Scientist: The target is a bacterial limonene-1,2-epoxide hydrolase domain-containing protein.

Target sequence: MTPLETVNAFIQALENRNVDAAVALVSDNCEYDNVPMGKVFGPEAISTMLKPMIEGCSEVAWPVHREAATGNYVFNERTDKFHMPFGWLEIPVTGVWEVIDGKITLWRDYFDMQTYLKQLPSA

Starting minibinder sequence: SEKELRELRELIKFYKALIKRFEDNLVRVARDKKETRHRLKTGASESEEDDRTLLRDLKQERVNTKESKAMVKAKLKRVKAEYKRLQ

Backbone model:
């Protein structure tokens, strides 16, 4: 698979709410950098971070609006949508990815923290 | 209603998990600051300028993470109060 195909397969696995399939595509030392929220390293830490969110919602949809690839790098602009018990959470995200030998070695998501937090209900 | 109570329970779970993510990030930031300071102290830096920049960025990340955590803790407090009121 090309780097672009690898990243889109990762996104599709998450849209299918299959975290195990998604983390099978990351390298042993993959950096997941969720820029406003911090970073973790490796498939076990990434799985632990993702599962509560992905398995806690009834639908995951991450439409990719724009994407490009050059060498080992992939860039995408997407909206990460999660159908939570309180309603839809929709986060505009720009991702920077690196893929080496068919494995994601970097997943860095830039997004606005205030846009995320204002969608969360206060009761 | 039972539906409202279920939704509040799920929201409480979600906010507790989010607060845990921020707490874990604060632990990582503290460790990274300690390691960066150690490199600077012992002359192990490959670039002292980069490590000083990293230290500044980690201090800002700590501030931002604490602010986000505080906002979610305030939301959690309100949701817990509403849950108690409806029981």
């Amino acid at each position: 698979m090309t780097p672009l195909e690898t990243v889109n397969a990762f996104i599709q696995a998450l849209e299918n709410r299959n975290v195990d399939a998604a983390v099978a595509l990351v390298s042993d030392n993959c950096e997941y950098d969720n820029v406003p929220m911090g970073k973790v390293f490796g498939p076990e830490a990434i799985s632990t971070m993702l599962k509560p969110m992905i398995e806690g919602c009834s639908e995951v949809a991450w439409p990719v609006h724009r994407e490009a690839a050059t060498g080992n790098y992939v860039f995408n602009e997407r909206t990460d949508k999660f159908h939570m018990p309180f309603g839809w959470l929709e986060i505009p995200v720009t991702g920077v990815w690196e893929v080496i030998d068919g494995k994601i070695t970097l997943w860095r998501d830039y997004f606005d923290m205030q846009t995320y937090l204002k969608q969360l209900p206060s009761a | 209603s039972e539906k409202e109570l279920r939704e509040l329970r799920e929201l409480i779970k979600f906010y507790k998990a989010l607060i845990k993510r921020f707490e874990d990030n604060l632990v990582r930031v503290a460790r990274d600051k300690k390691e960066t300071r150690h490199r600077l102290k012992t002359g192990a830096s490959e670039s002292e300028e980069d490590d000083r920049t990293l230290l500044r960025d980690l201090k800002q990340e700590r501030v931002n993470t604490k602010e986000s955590k505080a906002m979610v803790k305030a939301k959690l407090k309100r949701v817990k109060a509403e849950y108690k009121r409806l029981q």

All structures and binding effects here are computed predictions, with nothing measured experimentally.

Is the minibinder's E7D variant a stronger binder than the starting design?

Colleague: No, it is predicted to be equivalent. In the binder's first helix, the shorter aspartate keeps the negative charge and rests against target P85, which the glutamate only grazes. Meanwhile, binder Y15 loses its packing against target P121. The starting design remains the baseline.

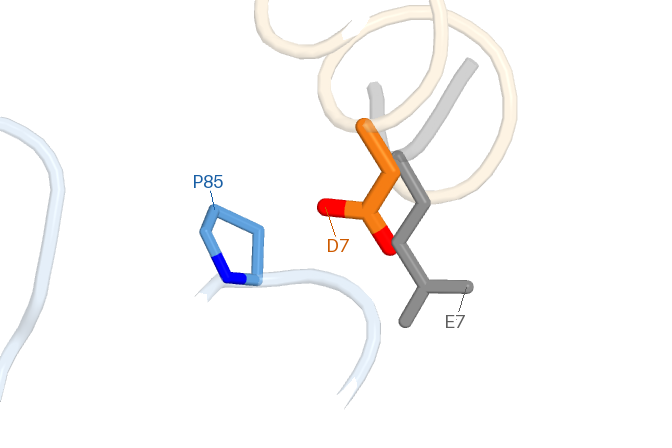
Binder E7D beside target P85, with the old side chain in gray, the new one in orange and target residues in blue. The close-ups each come from a single predicted structure, whose polar contacts are dashed; the text counts only contacts that most of the models share.

Scientist: If M71L is made, does binding suffer?

Colleague: No, it is expected to hold steady. M71, in the binder's second helix, lies against target L117. Leucine is also hydrophobic but has less reach and only brushes L117, so loosening this contact seems to cost little. The baseline keeps methionine.

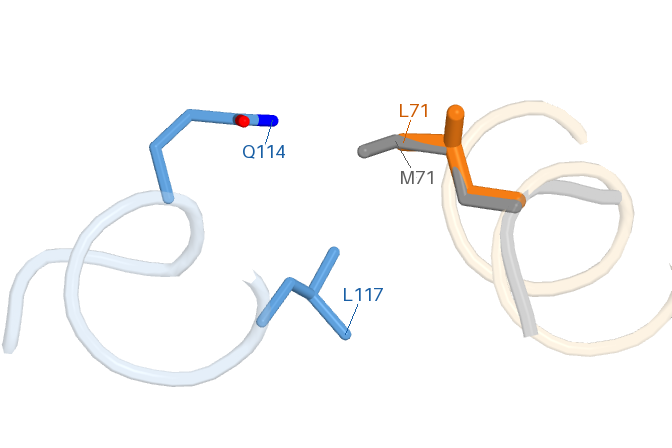
Binder M71L with target Q114 and L117.

Scientist: Is binding lower or higher after L11I?

Colleague: Higher, in the predictions. Both side chains sit against target F86 and P121 from the first helix, and binder F14 actually loses its contact with target L120. Isoleucine branches closer to the backbone and may fit this nonpolar patch better, though the contacts alone don't explain the gain. L11I joins the baseline.

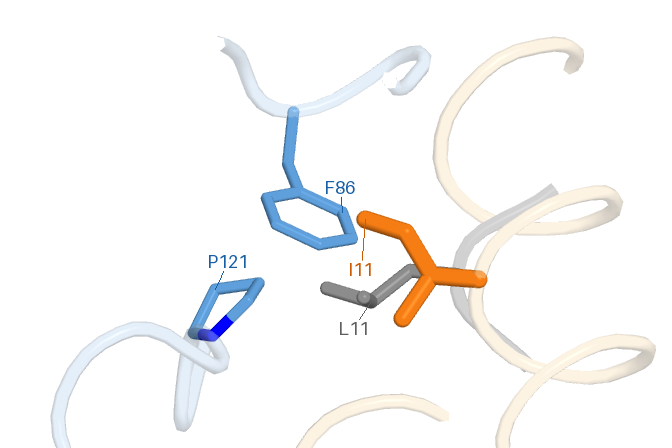
Binder L11I with target F86 and P121.

Scientist: How would you describe the impact of Y15Q/S68Y?

Colleague: Most likely negligible, as modelled. In the first helix, Q15 keeps the tyrosine's hydrogen bond to the backbone of target P121 but gives up its packing against L120 and P121. In the second, Y68 covers target M113 and L117, which serine hardly reaches, and binder F14 regains target L120. Losses and gains may cancel, and neither replacement is kept.

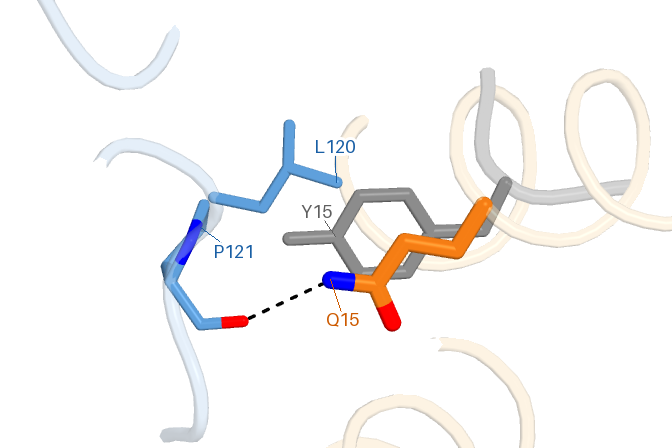
Binder Y15Q with target L120 and P121.

Scientist: Hypothetically, would E10L make this a worse binder or a better one?

Colleague: Neither, by prediction. Leucine leans on target P85 from the first helix, as glutamate does, so removing the charge brings no evident benefit. Other contacts shuffle, with binder F14 trading target F86 for Y116, for example. The baseline is unchanged.

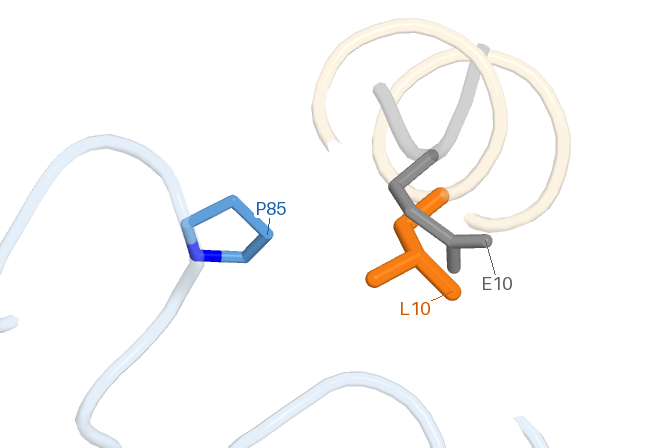
Binder E10L next to target P85.

Scientist: If we swap in R28Q/V79E, does the binder hold on any differently?

Colleague: Yes, its predicted hold weakens. R28, in the first helix, lies against target K39 despite their like charges, and glutamine removes both the repulsion and the contact. In the second helix, E79 stays against target A123 and adds a hydrogen bond to its backbone, while binder K75 loses its packing with target S122. The lost packing may outweigh the new bond, but either replacement could be responsible. Both are dropped.

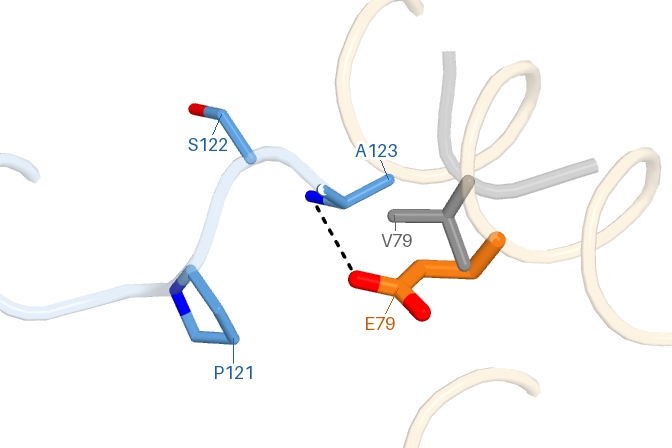
Binder V79E with target P121, S122 and A123.

Scientist: Is the E7D/E10T variant a stronger binder than the baseline?

Colleague: Yes, it is predicted to be stronger. D7 settles against target P85, and T10 reaches target G56 as well as P85. Binder I11 also gains P85, although binder K75 loses a hydrogen bond to target S122. Shorter side chains may let this end of the first helix nestle around the proline. E7D alone is neutral in the starting design, which suggests that threonine or the combination matters. Both replacements enter the baseline.

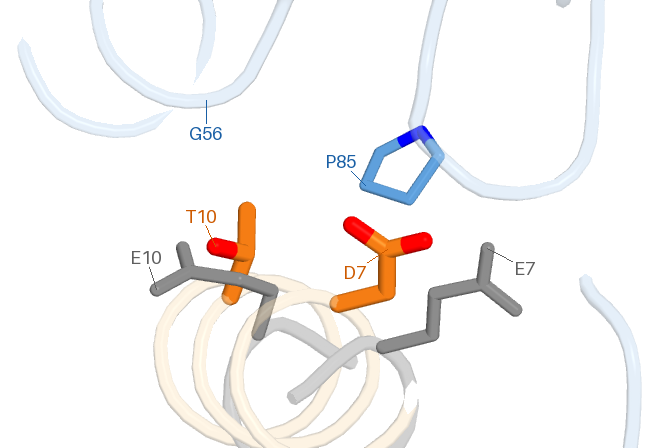
Binder E7D/E10T with target G56 and P85.

Scientist: Would binding suffer with L18M/V72F?

Colleague: Yes, predicted binding suffers badly. The original side chains, one on each helix, only skim the target. M18 now presses on target M37, and F72 on target Y116, L117 and L120. However, binder I11, F14 and F22 lose their respective contacts with target P85, Y116 and M113. Added bulk may prop the surfaces apart, though the two effects can't be separated. The baseline stands.

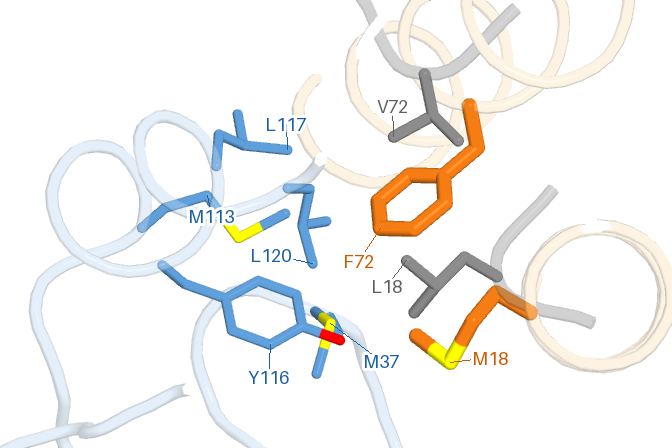
Binder L18M/V72F with target M37, M113, Y116, L117 and L120.

Scientist: Does F22R leave binding lower or higher?

Colleague: Much lower, as computed. F22, in the first helix, spans target M37 and M113, and methionines make good partners for an aromatic ring. Arginine keeps only M37, while binder F14 loses target Y116 and binder N25 loses target M37. A charged group is probably costly in this oily patch, so F22 stays.

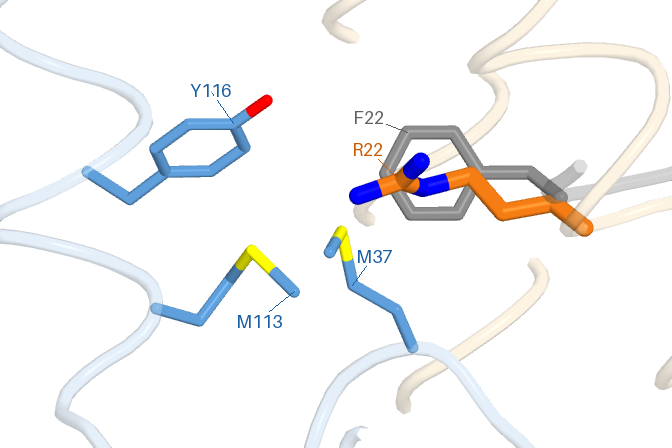
Binder F22R with target M37, M113 and Y116.

Scientist: What impact does E61Y have on binding?

Colleague: Probably a negligible one, going by the predictions. E61, in the second helix, has no lasting contact with the target. Tyrosine lies against target V35 and P36 and hydrogen bonds to the backbone of V35, P36 and M37. The contacts don't reveal why this brings no gain, and the replacement isn't carried forward.

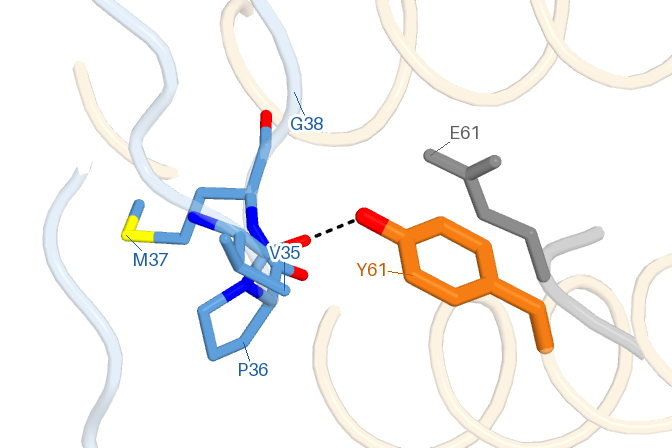
Binder E61Y with target V35, P36, M37 and G38.

Scientist: Would R21S make the binder worse or better at binding?

Colleague: Neither better nor worse, as modelled. The long arginine stretches from the first helix to target M37 and M49, which serine scarcely reaches. Binder F22 also loses target M113. These contacts appear dispensable in this setting, but with no improvement the baseline retains R21.

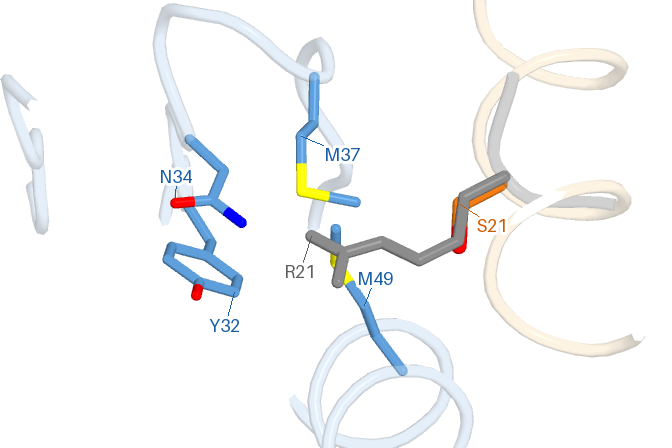
Binder R21S with target Y32, N34, M37 and M49.

Scientist: With R21H/N25V swapped in, does the binder hold the target any differently?

Colleague: Yes, it is predicted to hold far less well. H21 keeps target M49 and exchanges packing against M37 for a hydrogen bond to its backbone. One helical turn along, V25 meets target G38, whereas asparagine meets M37. Binder F14 and F22 also lose target Y116 and M113, respectively. Since serine is tolerated at 21, losing arginine is an unlikely explanation by itself. The histidine ring, the branched valine or both may fit awkwardly, and neither is kept.

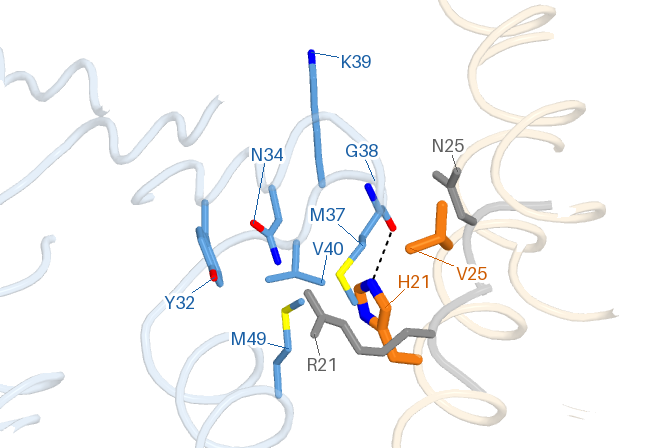
Binder R21H/N25V with target residues including M37, G38 and M49.

Scientist: Does the T10I/K84E variant bind more strongly than the baseline?

Colleague: No, the two are computed to be equivalent. Isoleucine shares threonine's branching and touches the same target residues, G56 and P85, so the hydroxyl seems unnecessary. Position 84, near the end of the binder's second helix, makes no stable target contact with either charge. The baseline stays as it is.

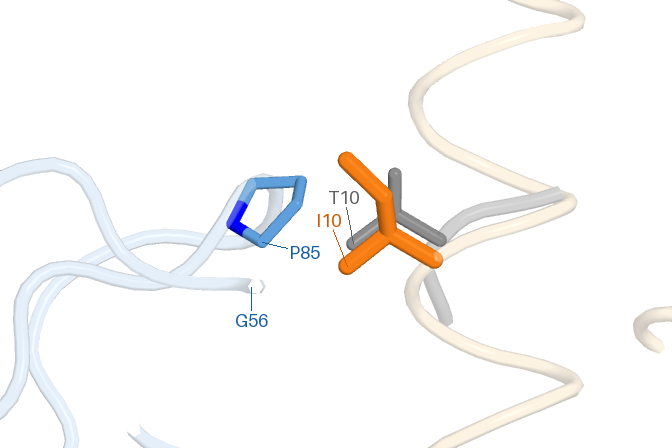
Binder T10I with target G56 and P85.

Scientist: If K75V is made, does binding suffer?

Colleague: Yes, severely, according to the predictions. From the second helix, K75 lies along target L120 and S122 and hydrogen bonds to the backbone of L120. With valine, the binder can't be placed reliably on the target, so there are no new contacts to interpret. Valine lacks both lysine's reach and its amino group, which suggests that K75 anchors the target's terminal loop. Lysine stays.

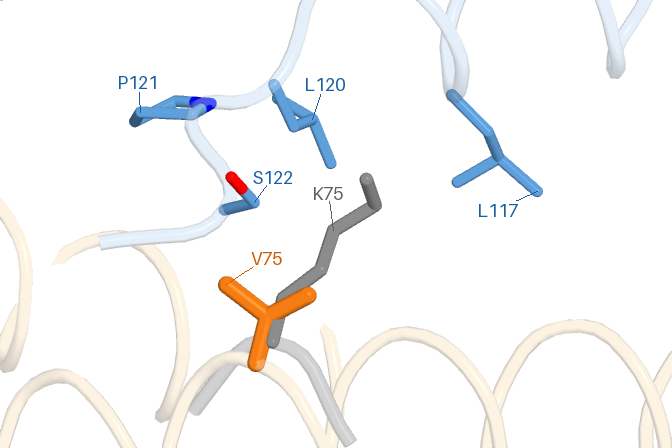
Binder K75V with target L117, L120, P121 and S122.

Scientist: After N25F, is binding lower or higher?

Colleague: Neither, as predicted binding is essentially the same. Asparagine touches target M37, and phenylalanine spreads across P36, M37 and G38. This part of the first helix apparently has room for a ring but gains little from it, so the baseline keeps N25.

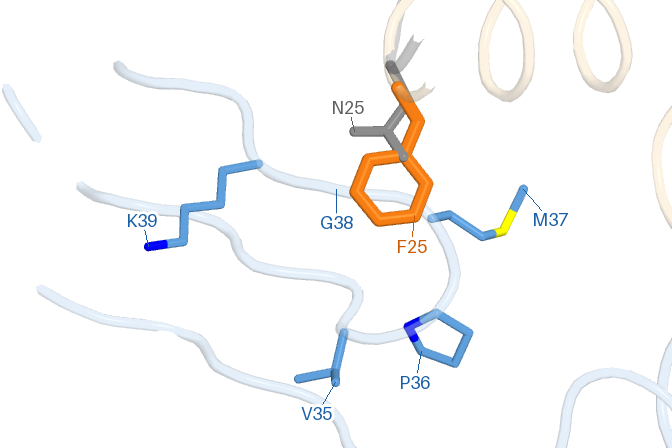
Binder N25F with target residues V35 through K39.

Scientist: How would you describe the effect of K13R/Y15R?

Colleague: Most likely strongly negative, as computed. Both sit in the first helix. R13 forms a salt bridge with target E55, which lysine only grazes. R15 hydrogen bonds to the target backbone at P121, as tyrosine does, and also at A123, but loses the packing against L120. That packing also disappears in the neutral Y15Q/S68Y variant, so the added charge or a lack of compensating contacts may matter here. Neither replacement is isolated, and both are left out.

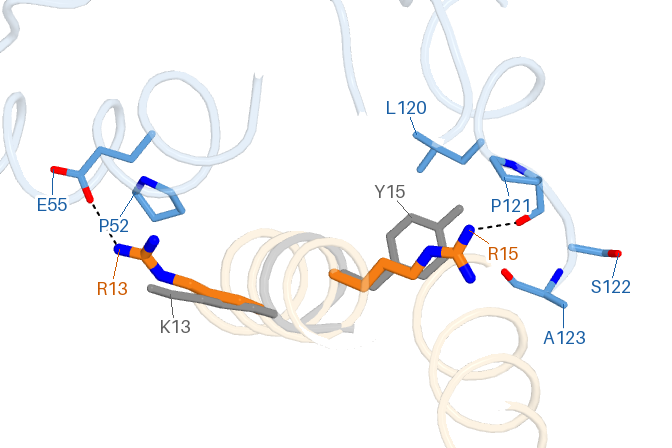
Binder K13R/Y15R with target residues including E55, L120, P121 and A123.

Scientist: Hypothetically, would T10I/R78G make binding worse or better?

Colleague: Better, the predictions say. I10 keeps threonine's contacts with target G56 and P85. In the second helix, glycine gives up most of arginine's contact with target S122, but binder V79 gains a backbone-to-backbone hydrogen bond with S122, and binder K75 gains packing against target P121. Removing the long side chain may let the target's loop draw closer. The neutral T10I/K84E result points toward R78G, although no variant has it alone. Both join the baseline.

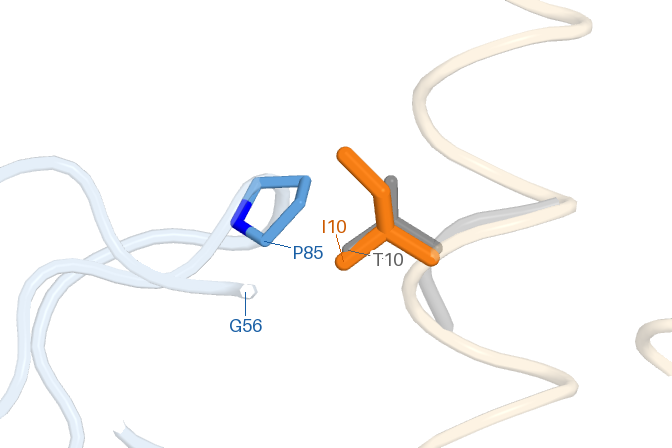
Binder T10I beside target G56 and P85.

Scientist: Which design comes out best overall?

Colleague: That baseline, which carries E7D/E10I/L11I/R78G relative to the start. It is predicted to bind far better than the starting design, and its interface is modelled with confidence.

Final sequence: SEKELRDLRIIIKFYKALIKRFEDNLVRVARDKKETRHRLKTGASESEEDDRTLLRDLKQERVNTKESKAMVKAKLKGVKAEYKRLQ

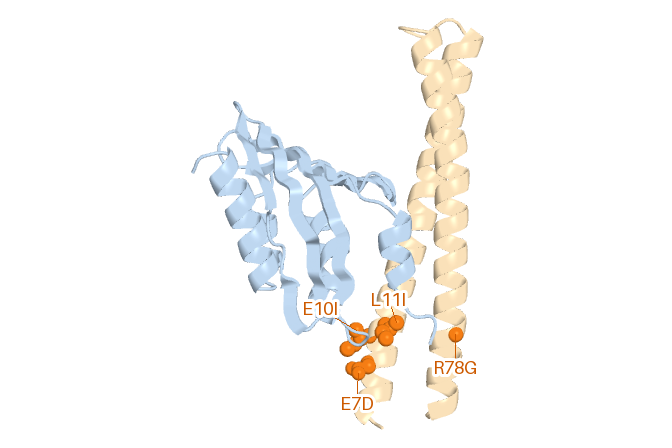
The final complex, with the target in pale blue, the binder in pale orange and side chains that differ from the start as orange spheres.

Scientist: So what does this target want from a binder?

Colleague: The predictions favor a largely nonpolar face paired with hydrogen bonds to the backbone of the target's terminal loop. On the first helix, they favor compact side chains around target P85 and F86: aspartate at 7, threonine or isoleucine at 10, and isoleucine at 11. Aromatic rings cover the middle, with binder F14 against target M53, M84 and Y116, and binder F22 against target M37 and M113, though F14 is never varied. At the terminal loop, they favor keeping binder Y15 and especially the long, hydrogen-bonding K75, with glycine at 78 possibly making room for the loop.

They disfavor arginine at 22 and valine at 75, along with the pairs L18M/V72F, R21H/N25V, K13R/Y15R and, less sharply, R28Q/V79E. Extra contacts from rings at 25 or 61 bring no predicted gain, so preserving the fit of the central contacts appears to matter more than enlarging the interface.